Antibody variants against a Bacillota helix-turn-helix protein

Our target was a helix-turn-helix protein from Bacillota, possibly a single domain of it, with this sequence: MNRIDVIRLKKGLSYGFIAKEAGLTPAYICYLAKGKRTNPSLEAMQKISSALGERVERVFKLNEEREVS

The site spanned helices and their adjoining loops, and the binder was an antibody Fv that began as: VH: EVQLVQSGAEVKKPGASVKVSCKASGYTFTDLFMHWVRQAPGQGLEWIGYIDPDDGDTTYARKFQGRVTMTADTSTSTVYMELSSLRSEDTAVYYCARDLKPPRFALAYWGQGTLVTVSS VL: DVQVTQSPSSLSASVGDRVTITCRSSQSLLTIDGINQLSWYLHKPGKAPQLLIYEASKRASGVPDRFSGSGSGTDFTLTISSLQPEDFATYYCQQTFDWPFTFGQGTKVEIK

Computed backbone of the complex, before any changes:
């Protein structure tokens, strides 16, 4: 599960802000944060993490599926 | 098969409220957002907002902020839209509509529409 | 808010005609993933709207291939290659790039 909602709420950031900074849509960020959309591109993950002011590894658990197995 | 079935037509006086229901079937109710769109007589389509049925989170168009409330009941797979302080210009057919499955964002499935008439 | 404007507002055509409708956005609808956040709908009186095209150019399930969408960024076109009797309706574009989602004012396609 990603940490988009945890991080954005702590920092007071809206889905709209994240979307604008990342070049994506608020609906996309919202679906992704809620776990209703998976497999974002690497570029999307990098842009979202940058908008949140965090490293990609902290926002997305890139190896989680392999480690959880 | 996906189906969205709305409550019946309503006649209201100015200043009253109306609550329209939309019962969903044929998919996992909490997986996708439900939108509301209206069309006043002789006018185009107008987006009102959406609700995430999973957690009740909503986003409303600025025009409707303060007058619209959307709720969801997961036990009956039903969303509700309530519009308060009705005016004659709120006379319209109100539709619920469901998004496509992610990653796509388009209104693929629509309810049959609910006519709300606001008259003195 | 993102505005989308359709042209023409109405048109008259005969069965078999090629019809084009344009939609212009006040800002680019293209995301970094290369996806245009624009949809087209068909709407007949007394019926719910029907999704025709999503992501500017992708046909929704069950939509005949005489309907096609094209364009990117700010300028988009819906084309009906050979108009059929059931295609006389009002057509709407809708942007899904930013909240609030907005519809064009509509294009009414009438029988000549």
């Amino acid at each position: 599960m990603n940490r988009i909602d945890v991080i954005r709420l702590k920092k007071g950031l809206s889905y709209g802000f994240i979307a604008k900074e990342a070049g994506l849509t608020p609906a996309y960020i919202c679906y992704l944060a809620k776990g209703k959309r998976t497999n974002p591109s690497l570029e999307a993950m990098q842009k979202i993490s940058s908008a949140l002011g965090e490293r990609v590894e902290r926002v997305f658990k890139l190896n989680e599926e392999r480690e959880v197995s | 098969e996906v189906q969205l079935v709305q409550s019946g037509a309503e006649v209201k006086k100015p200043g009253a409220s109306v609550k329209v229901s939309c019962k969903a079937s044929g998919y996992t109710f909490t997986d996708l957002f439900m939108h509301w769109v209206r069309q006043a007589p002789g006018q185009g389509l107008e987006w009102i907002g959406y609700i995430d049925p999973d957690d009740g989170d909503t986003t409303y168009a600025r025009k409707f902020q303060g007058r619209v409330t959307m709720t969801a009941d997961t036990s009956t797979s039903t969303v509700y839209m309530e519009l308060s302080s009705l005016r004659s210009e709120d006379t319209a057919v109100y539709y619920c509509a469901r998004d496509l499955k992610p990653p796509r964002f388009a209104l693929a499935y629509w309810g049959q529409g609910t006519l709300v008439t606001v008259s003195s | 808010d993102v505005q989308v404007t359709q042209s023409p507002s109405s048109l008259s055509a005969s069965v078999g005609d090629r019809v084009t409708i344009t939609c212009r956005s006040s800002q680019s609808l293209l995301t970094i993933d290369g996806i245009n956040q624009l949809s087209w709908y068909l709407h007949k009186p007394g019926k719910a709207p029907q999704l025709l095209i999503y992501e500017a150019s992708k046909r929704a399930s069950g939509v005949p291939d005489r309907f096609s969408g094209s364009g990117s960024g700010t300028d988009f076109t819906l084309t009906i290659s050979s108009l059929q009797p059931e295609d006389f309706a009002t057509y709407y574009c809708q942007q899904t790039f930013d909240w609030p989602f907005t519809f064009g004012q509509g294009t009414k396609v009438e029988i000549k």

All structures here were predicted, and each outcome came from scoring a modelled interface, with nothing measured. Numbering runs sequentially along each chain.

At the outset, heavy-chain Asp52, Asp54, Asp55 and Asp57 formed an acidic cluster facing target Lys34 and Lys36. Heavy-chain Phe33, Pro102 and Phe105 gathered around target Tyr31, on a helix, while the light chain covered the target from Gly23 to Pro26. Each mutant was built on the best design so far, which I will call the template.

The first mutant, heavy-chain Thr30→Gln, scored level with the template and was set aside. Both residues made a backbone hydrogen bond with target Lys36, a kind of contact that can survive a change of side chain.

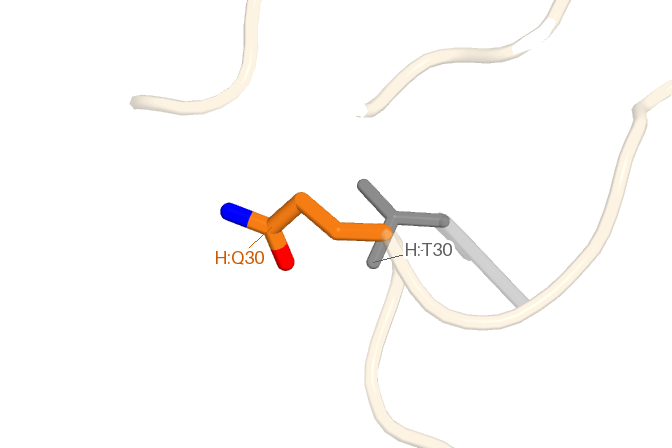
Heavy-chain Thr30→Gln, with the old side chain gray and the new one orange; target residues, blue in other close-ups, are too distant to appear. Throughout, dashed lines are the polar contacts of just the one model drawn; the description keeps to bonds found in a majority of the models.

Heavy-chain Phe33→Tyr + Pro103→Phe underperformed badly in silico. Phe33 had nestled against target Cys30, Tyr31, Lys34 and Lys36, and Pro103 had made a backbone hydrogen bond with target Arg37. The mutant could not be placed reliably on the target. Added bulk may have crowded the interface, but I cannot say which swap was responsible.

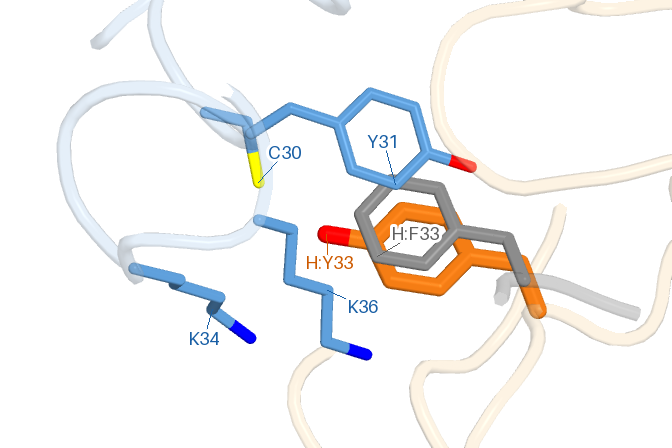
Heavy-chain Phe33→Tyr beside target Cys30, Tyr31, Lys34 and Lys36.

Light-chain Trp99→Val was inferior by the score. The tryptophan had rested on target Pro26, and with valine the binding arrangement became uncertain. Aromatic faces pair well with proline rings, and a small branched side chain probably could not supply that surface.

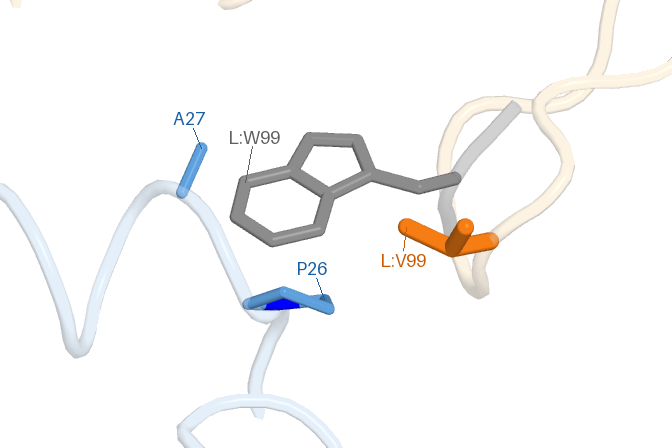
Light-chain Trp99→Val with target Pro26 and Ala27.

Heavy-chain Pro102→Trp + light-chain Asp98→Val also underperformed in silico, leaving the starting design as the template. The proline had leaned on target Tyr31, whereas the aspartate only grazed target Pro26. No dependable model of the new complex emerged, so the effects of the swaps remained unresolved.

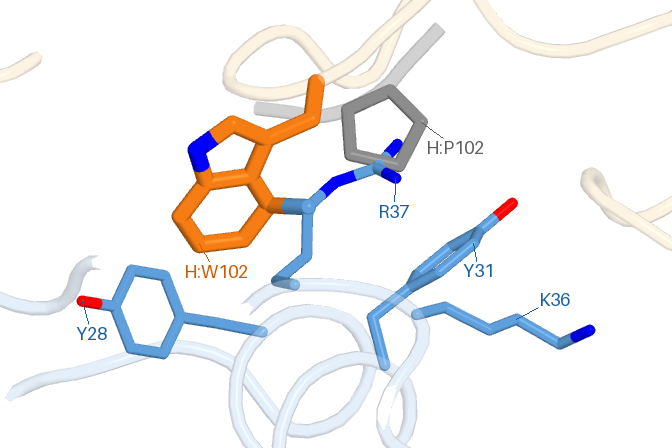
Heavy-chain Pro102→Trp among target Tyr28, Tyr31, Lys36 and Arg37.

Next came heavy-chain Pro103→Glu, which outperformed the template in silico and replaced it. The backbone hydrogen bond with target Arg37 persisted, and neighbouring heavy-chain Pro102 gained contact with target Lys36. A negative charge plausibly suited this basic loop, although no new salt bridge appeared. Removing a proline may also have let the antibody loop settle differently.

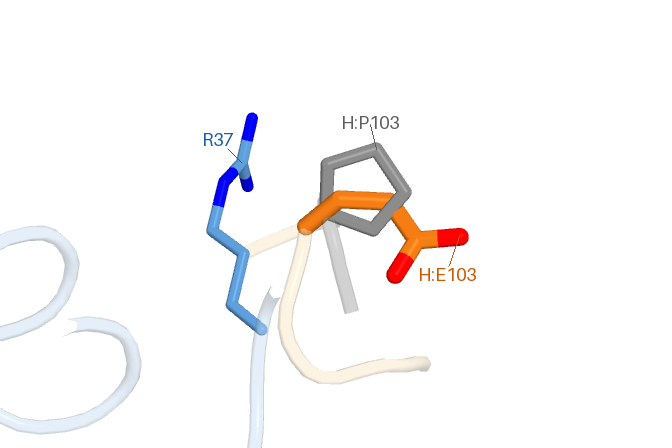
Heavy-chain Pro103→Glu next to target Arg37.

Heavy-chain Asp52→Thr + Phe105→Thr was superior by the score and became the template. Thr52 still touched target Lys34 but gave up the salt bridges to Lys34 and Lys36. Where Phe105 had covered target Ala27, Tyr28 and Tyr31, Thr105 met only Ala27. Elsewhere, heavy-chain Asp31 formed a salt bridge with target Lys36, heavy-chain Phe33 traded target Lys34 for Ala27, and some light-chain contacts lapsed. So many losses make the gain hard to explain, though a smaller side chain might have eased the fit.

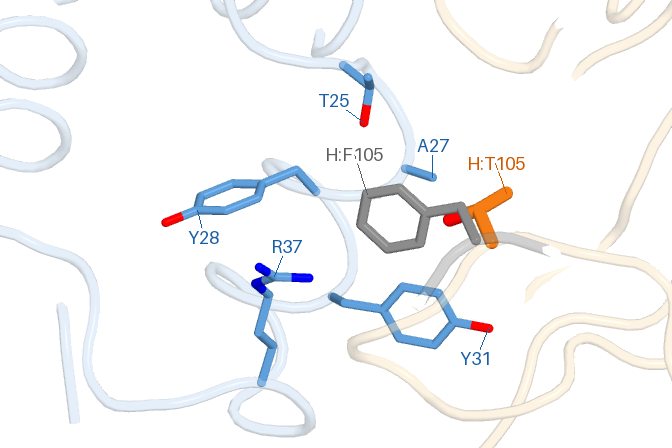
Heavy-chain Phe105→Thr with target Thr25, Ala27, Tyr28, Tyr31 and Arg37.

Heavy-chain Phe33→Leu + Thr52→Asp + light-chain Asp98→Leu outperformed that template in silico, and all three swaps were carried forward. Leu33 let go of target Ala27 but stayed against Cys30 and Tyr31, keeping the backbone hydrogen bond to the latter. The returning Asp52 recovered its salt bridges to target Lys34 and Lys36, as heavy-chain Asp31 lost its own. Light-chain Leu98 brushed target Pro26, arguably a better neighbour for a nonpolar residue than for a charged one. Any of these could have contributed.

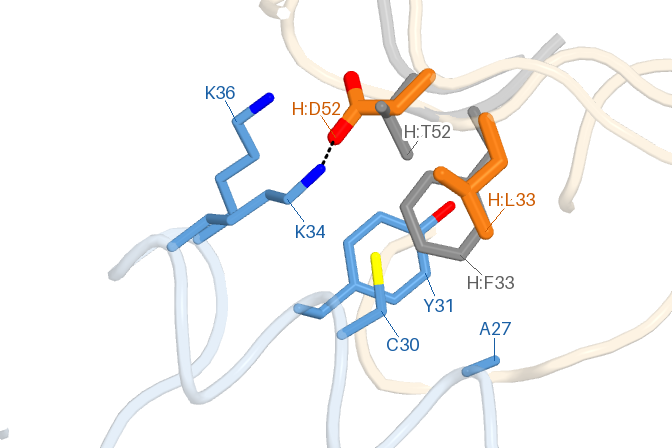
Heavy-chain Phe33→Leu + Thr52→Asp facing target Ala27, Cys30, Tyr31, Lys34 and Lys36.

With heavy-chain Leu32→Asp + Leu33→Ile, the design was far inferior by the score. Leu32 had only skimmed target Tyr31, while Leu33 had sat against both Cys30 and Tyr31. The prediction gave no trustworthy placement for the mutant. A charge beside the aromatic ring, or isoleucine's branching close to the backbone, might have disturbed this loop.

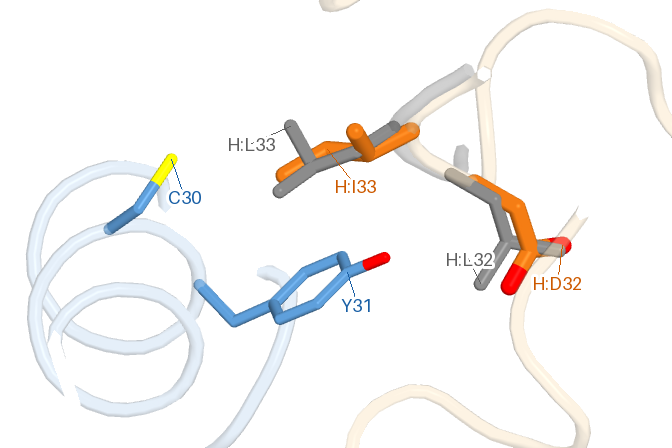
Heavy-chain Leu32→Asp + Leu33→Ile near target Cys30 and Tyr31.

Light-chain Ile32→His underperformed in silico. Isoleucine had lain against target Gly23, Leu24, Glu43 and Lys47, where a loop met a helix. Histidine preserved the hydrogen bond between its backbone and that of Gly23, but lost Leu24 and Glu43. I infer that a flat, polar ring filled this spot less well than an aliphatic side chain.

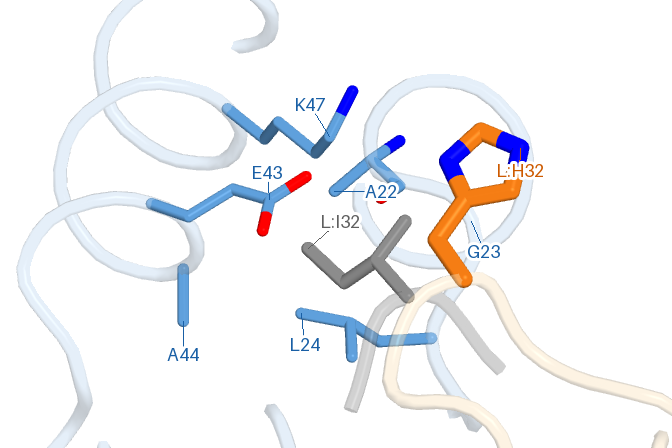
Light-chain Ile32→His amid target Gly23, Leu24, Glu43 and Lys47.

The mutant carrying heavy-chain Asp57→Tyr was likewise inferior by the score. It exchanged a salt bridge with target Lys34 for contact with target Tyr15, and heavy-chain Asp52 also lost its bridge to target Lys36. The new aromatic contact apparently did not repay the damage to the acidic cluster.

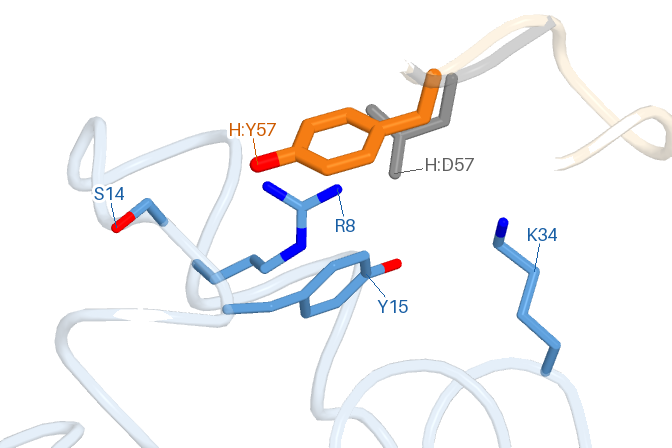
Heavy-chain Asp57→Tyr with target Arg8, Ser14, Tyr15 and Lys34.

Heavy-chain Thr30→Trp underperformed by a wide margin in silico. The backbone hydrogen bond with target Lys36 remained, and heavy-chain Glu103 even regained one with target Arg37, so the contacts did not explain the drop. Since glutamine had been tolerated here in an earlier template, the large, rigid ring was perhaps the difficulty.

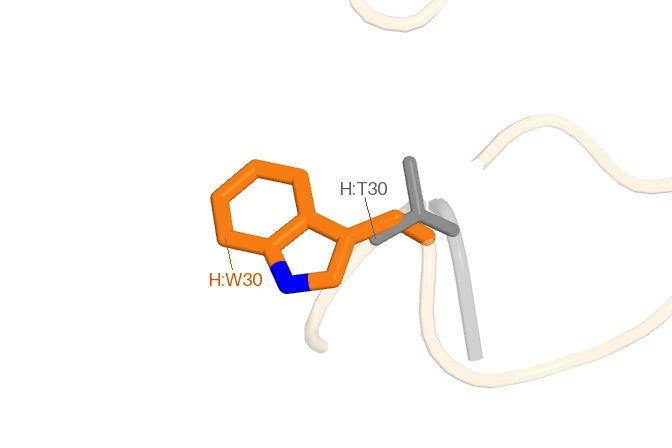
Heavy-chain Thr30→Trp, with no target residue near enough to draw.

Light-chain Gln37→Leu proved greatly inferior by the score. Both side chains lay against target Thr25, leaving no visible cause. One possibility is that glutamine's polar amide suited the surroundings of the threonine hydroxyl better than a hydrocarbon did.

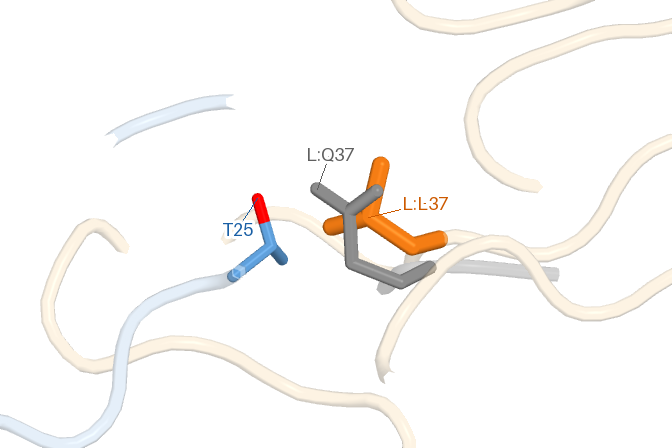
Light-chain Gln37→Leu beside target Thr25.

Heavy-chain Glu103→Met + light-chain Leu98→Phe underperformed heavily in silico. Glutamate had been at the fringe of target Lys36 and Arg37, whereas methionine spread across target Tyr28, Tyr31 and Arg37. Phe98 lost leucine's faint touch on target Pro26, although light-chain Phe97 picked up target Gly23, Leu24 and Thr25. Heavy-chain Pro102 parted from target Lys36. Notice that new contacts did not guarantee a better design; the lost charge may have mattered, but neither swap was tested alone.

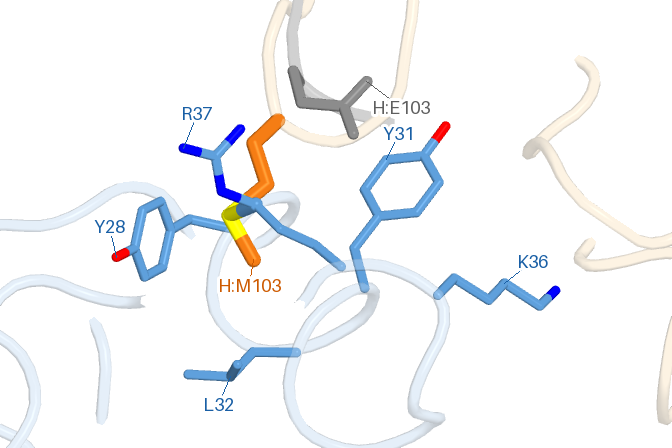
Heavy-chain Glu103→Met among target Tyr28, Tyr31, Lys36 and Arg37.

Light-chain Phe101→Tyr was superior by the score and gave us a new template. Phenylalanine had made no consistent contact with the target, while tyrosine just reached Ala27, and heavy-chain Thr105 now met target Tyr31. With so little direct contact, the added hydroxyl may have acted by adjusting how the neighbouring loops sat.

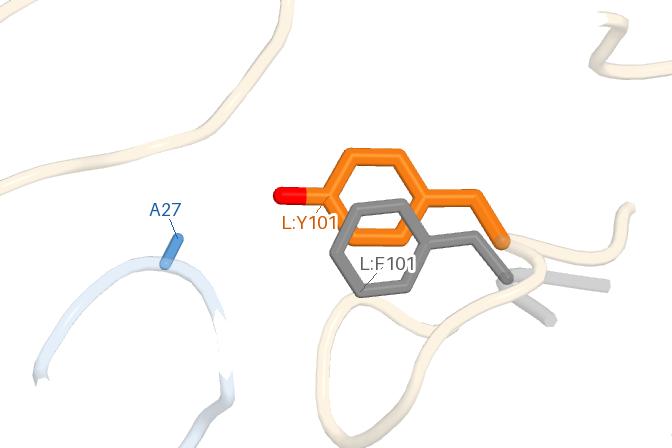
Light-chain Phe101→Tyr near target Ala27.

Heavy-chain Leu32→His + Glu103→Tyr + light-chain Trp99→Phe came out far inferior by the score. His32 stayed marginal to target Tyr31, and Tyr103 lay against target Arg37 as glutamate had. Tryptophan had spanned target Tyr15, Pro26 and Ala27, but phenylalanine held only Pro26. Heavy-chain Pro102 and Thr105 lost contacts too. The shrunken footprint echoed the earlier result with valine at light-chain 99, though the other swaps could have shared the blame.

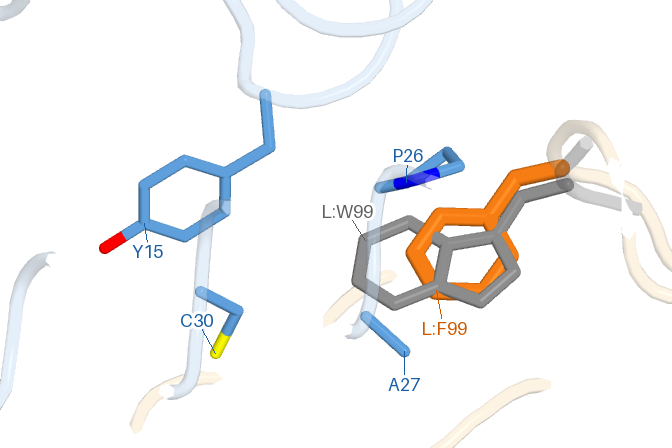
Light-chain Trp99→Phe with target Tyr15, Pro26, Ala27 and Cys30.

Heavy-chain Leu107→Phe roughly matched the template in silico and was not kept. Neither side chain engaged the target consistently, which probably explains the indifference, even though heavy-chain Asp99 lost some contact with target Tyr31.

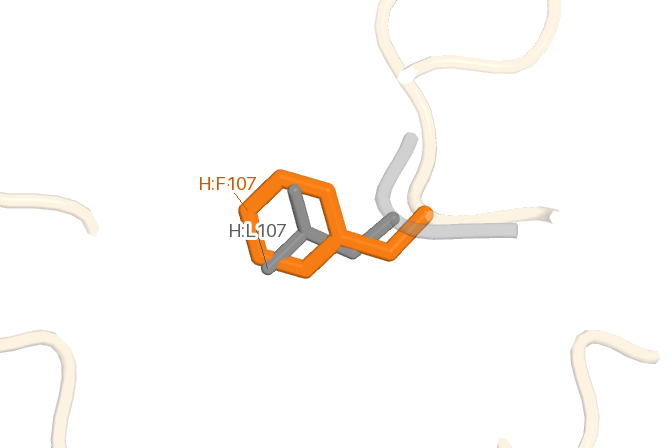
Heavy-chain Leu107→Phe, with the target too distant to be drawn.

Light-chain Thr96→Asp left the score essentially unchanged, and the template stood. Old and new residues alike only grazed target Thr25, so the added charge seemed to find neither a partner nor an obstacle.

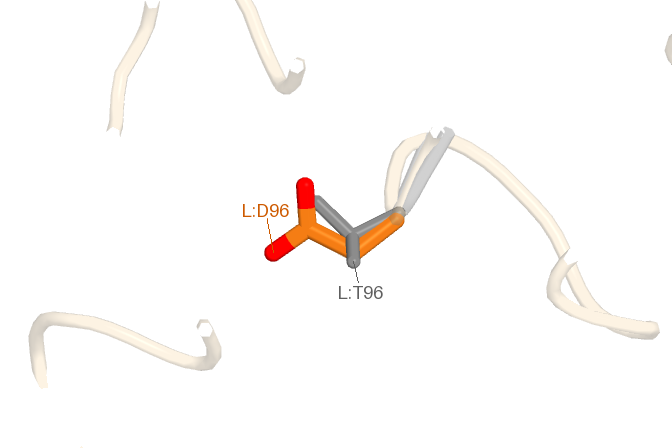
Light-chain Thr96→Asp, with no target residue within drawing range.

Heavy-chain Pro102→Gln underperformed in silico. Glutamine retained the contacts with target Tyr31 and Lys36, while heavy-chain Leu32 moved against Tyr31 and heavy-chain Asp99 eased away from it. Proline restricts the backbone, so its value may have lain in shaping the loop.

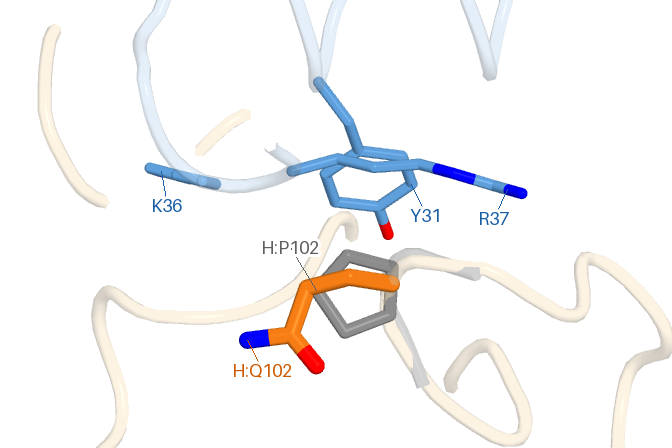
Heavy-chain Pro102→Gln beside target Tyr31, Lys36 and Arg37.

The best design of the series therefore carried heavy-chain Phe33→Leu + Pro103→Glu + Phe105→Thr and light-chain Asp98→Leu + Phe101→Tyr. It far outperformed the start in silico, and its interface was predicted with confidence. Its sequence was: VH: EVQLVQSGAEVKKPGASVKVSCKASGYTFTDLLMHWVRQAPGQGLEWIGYIDPDDGDTTYARKFQGRVTMTADTSTSTVYMELSSLRSEDTAVYYCARDLKPERTALAYWGQGTLVTVSS VL: DVQVTQSPSSLSASVGDRVTITCRSSQSLLTIDGINQLSWYLHKPGKAPQLLIYEASKRASGVPDRFSGSGSGTDFTLTISSLQPEDFATYYCQQTFLWPYTFGQGTKVEIK

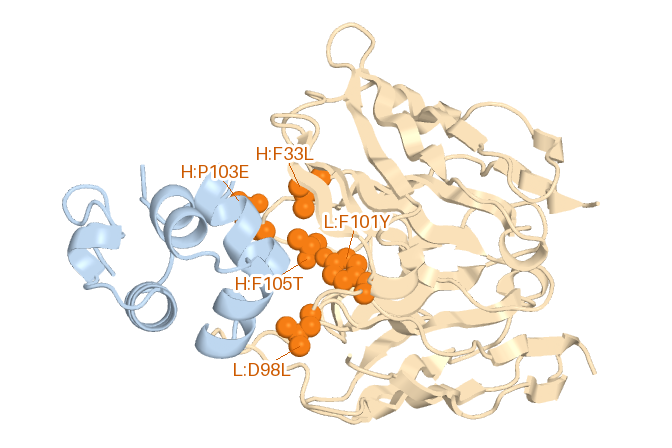
The whole final complex, with the target pale blue, the binder pale orange and side chains that differ from the start as orange spheres.

So what did this target want from a binder? Opposite target Lys34 and Lys36, the predictions favored aspartates at heavy-chain 52, 54, 55 and 57, with the clearest evidence at 57, and near target Arg37 they favored glutamate at heavy-chain 103. Around target Tyr31 they preferred compact side chains, namely heavy-chain Pro102, Leu33 and Thr105, although the latter two arrived only alongside other swaps. On the light chain, they favored aliphatic Ile32 by target Leu24, polar Gln37 at target Thr25, the broad ring of Trp99 over target Pro26, and Tyr101 near target Ala27.

The changes to avoid, by the same predictions, were shrinking that tryptophan, putting histidine at light-chain 32 or leucine at light-chain 37, replacing heavy-chain Pro102, and placing large aromatics at heavy-chain 30 or 57. Every mutant with a bulky, uncharged residue at heavy-chain 103 also fared poorly, though each carried other swaps as well.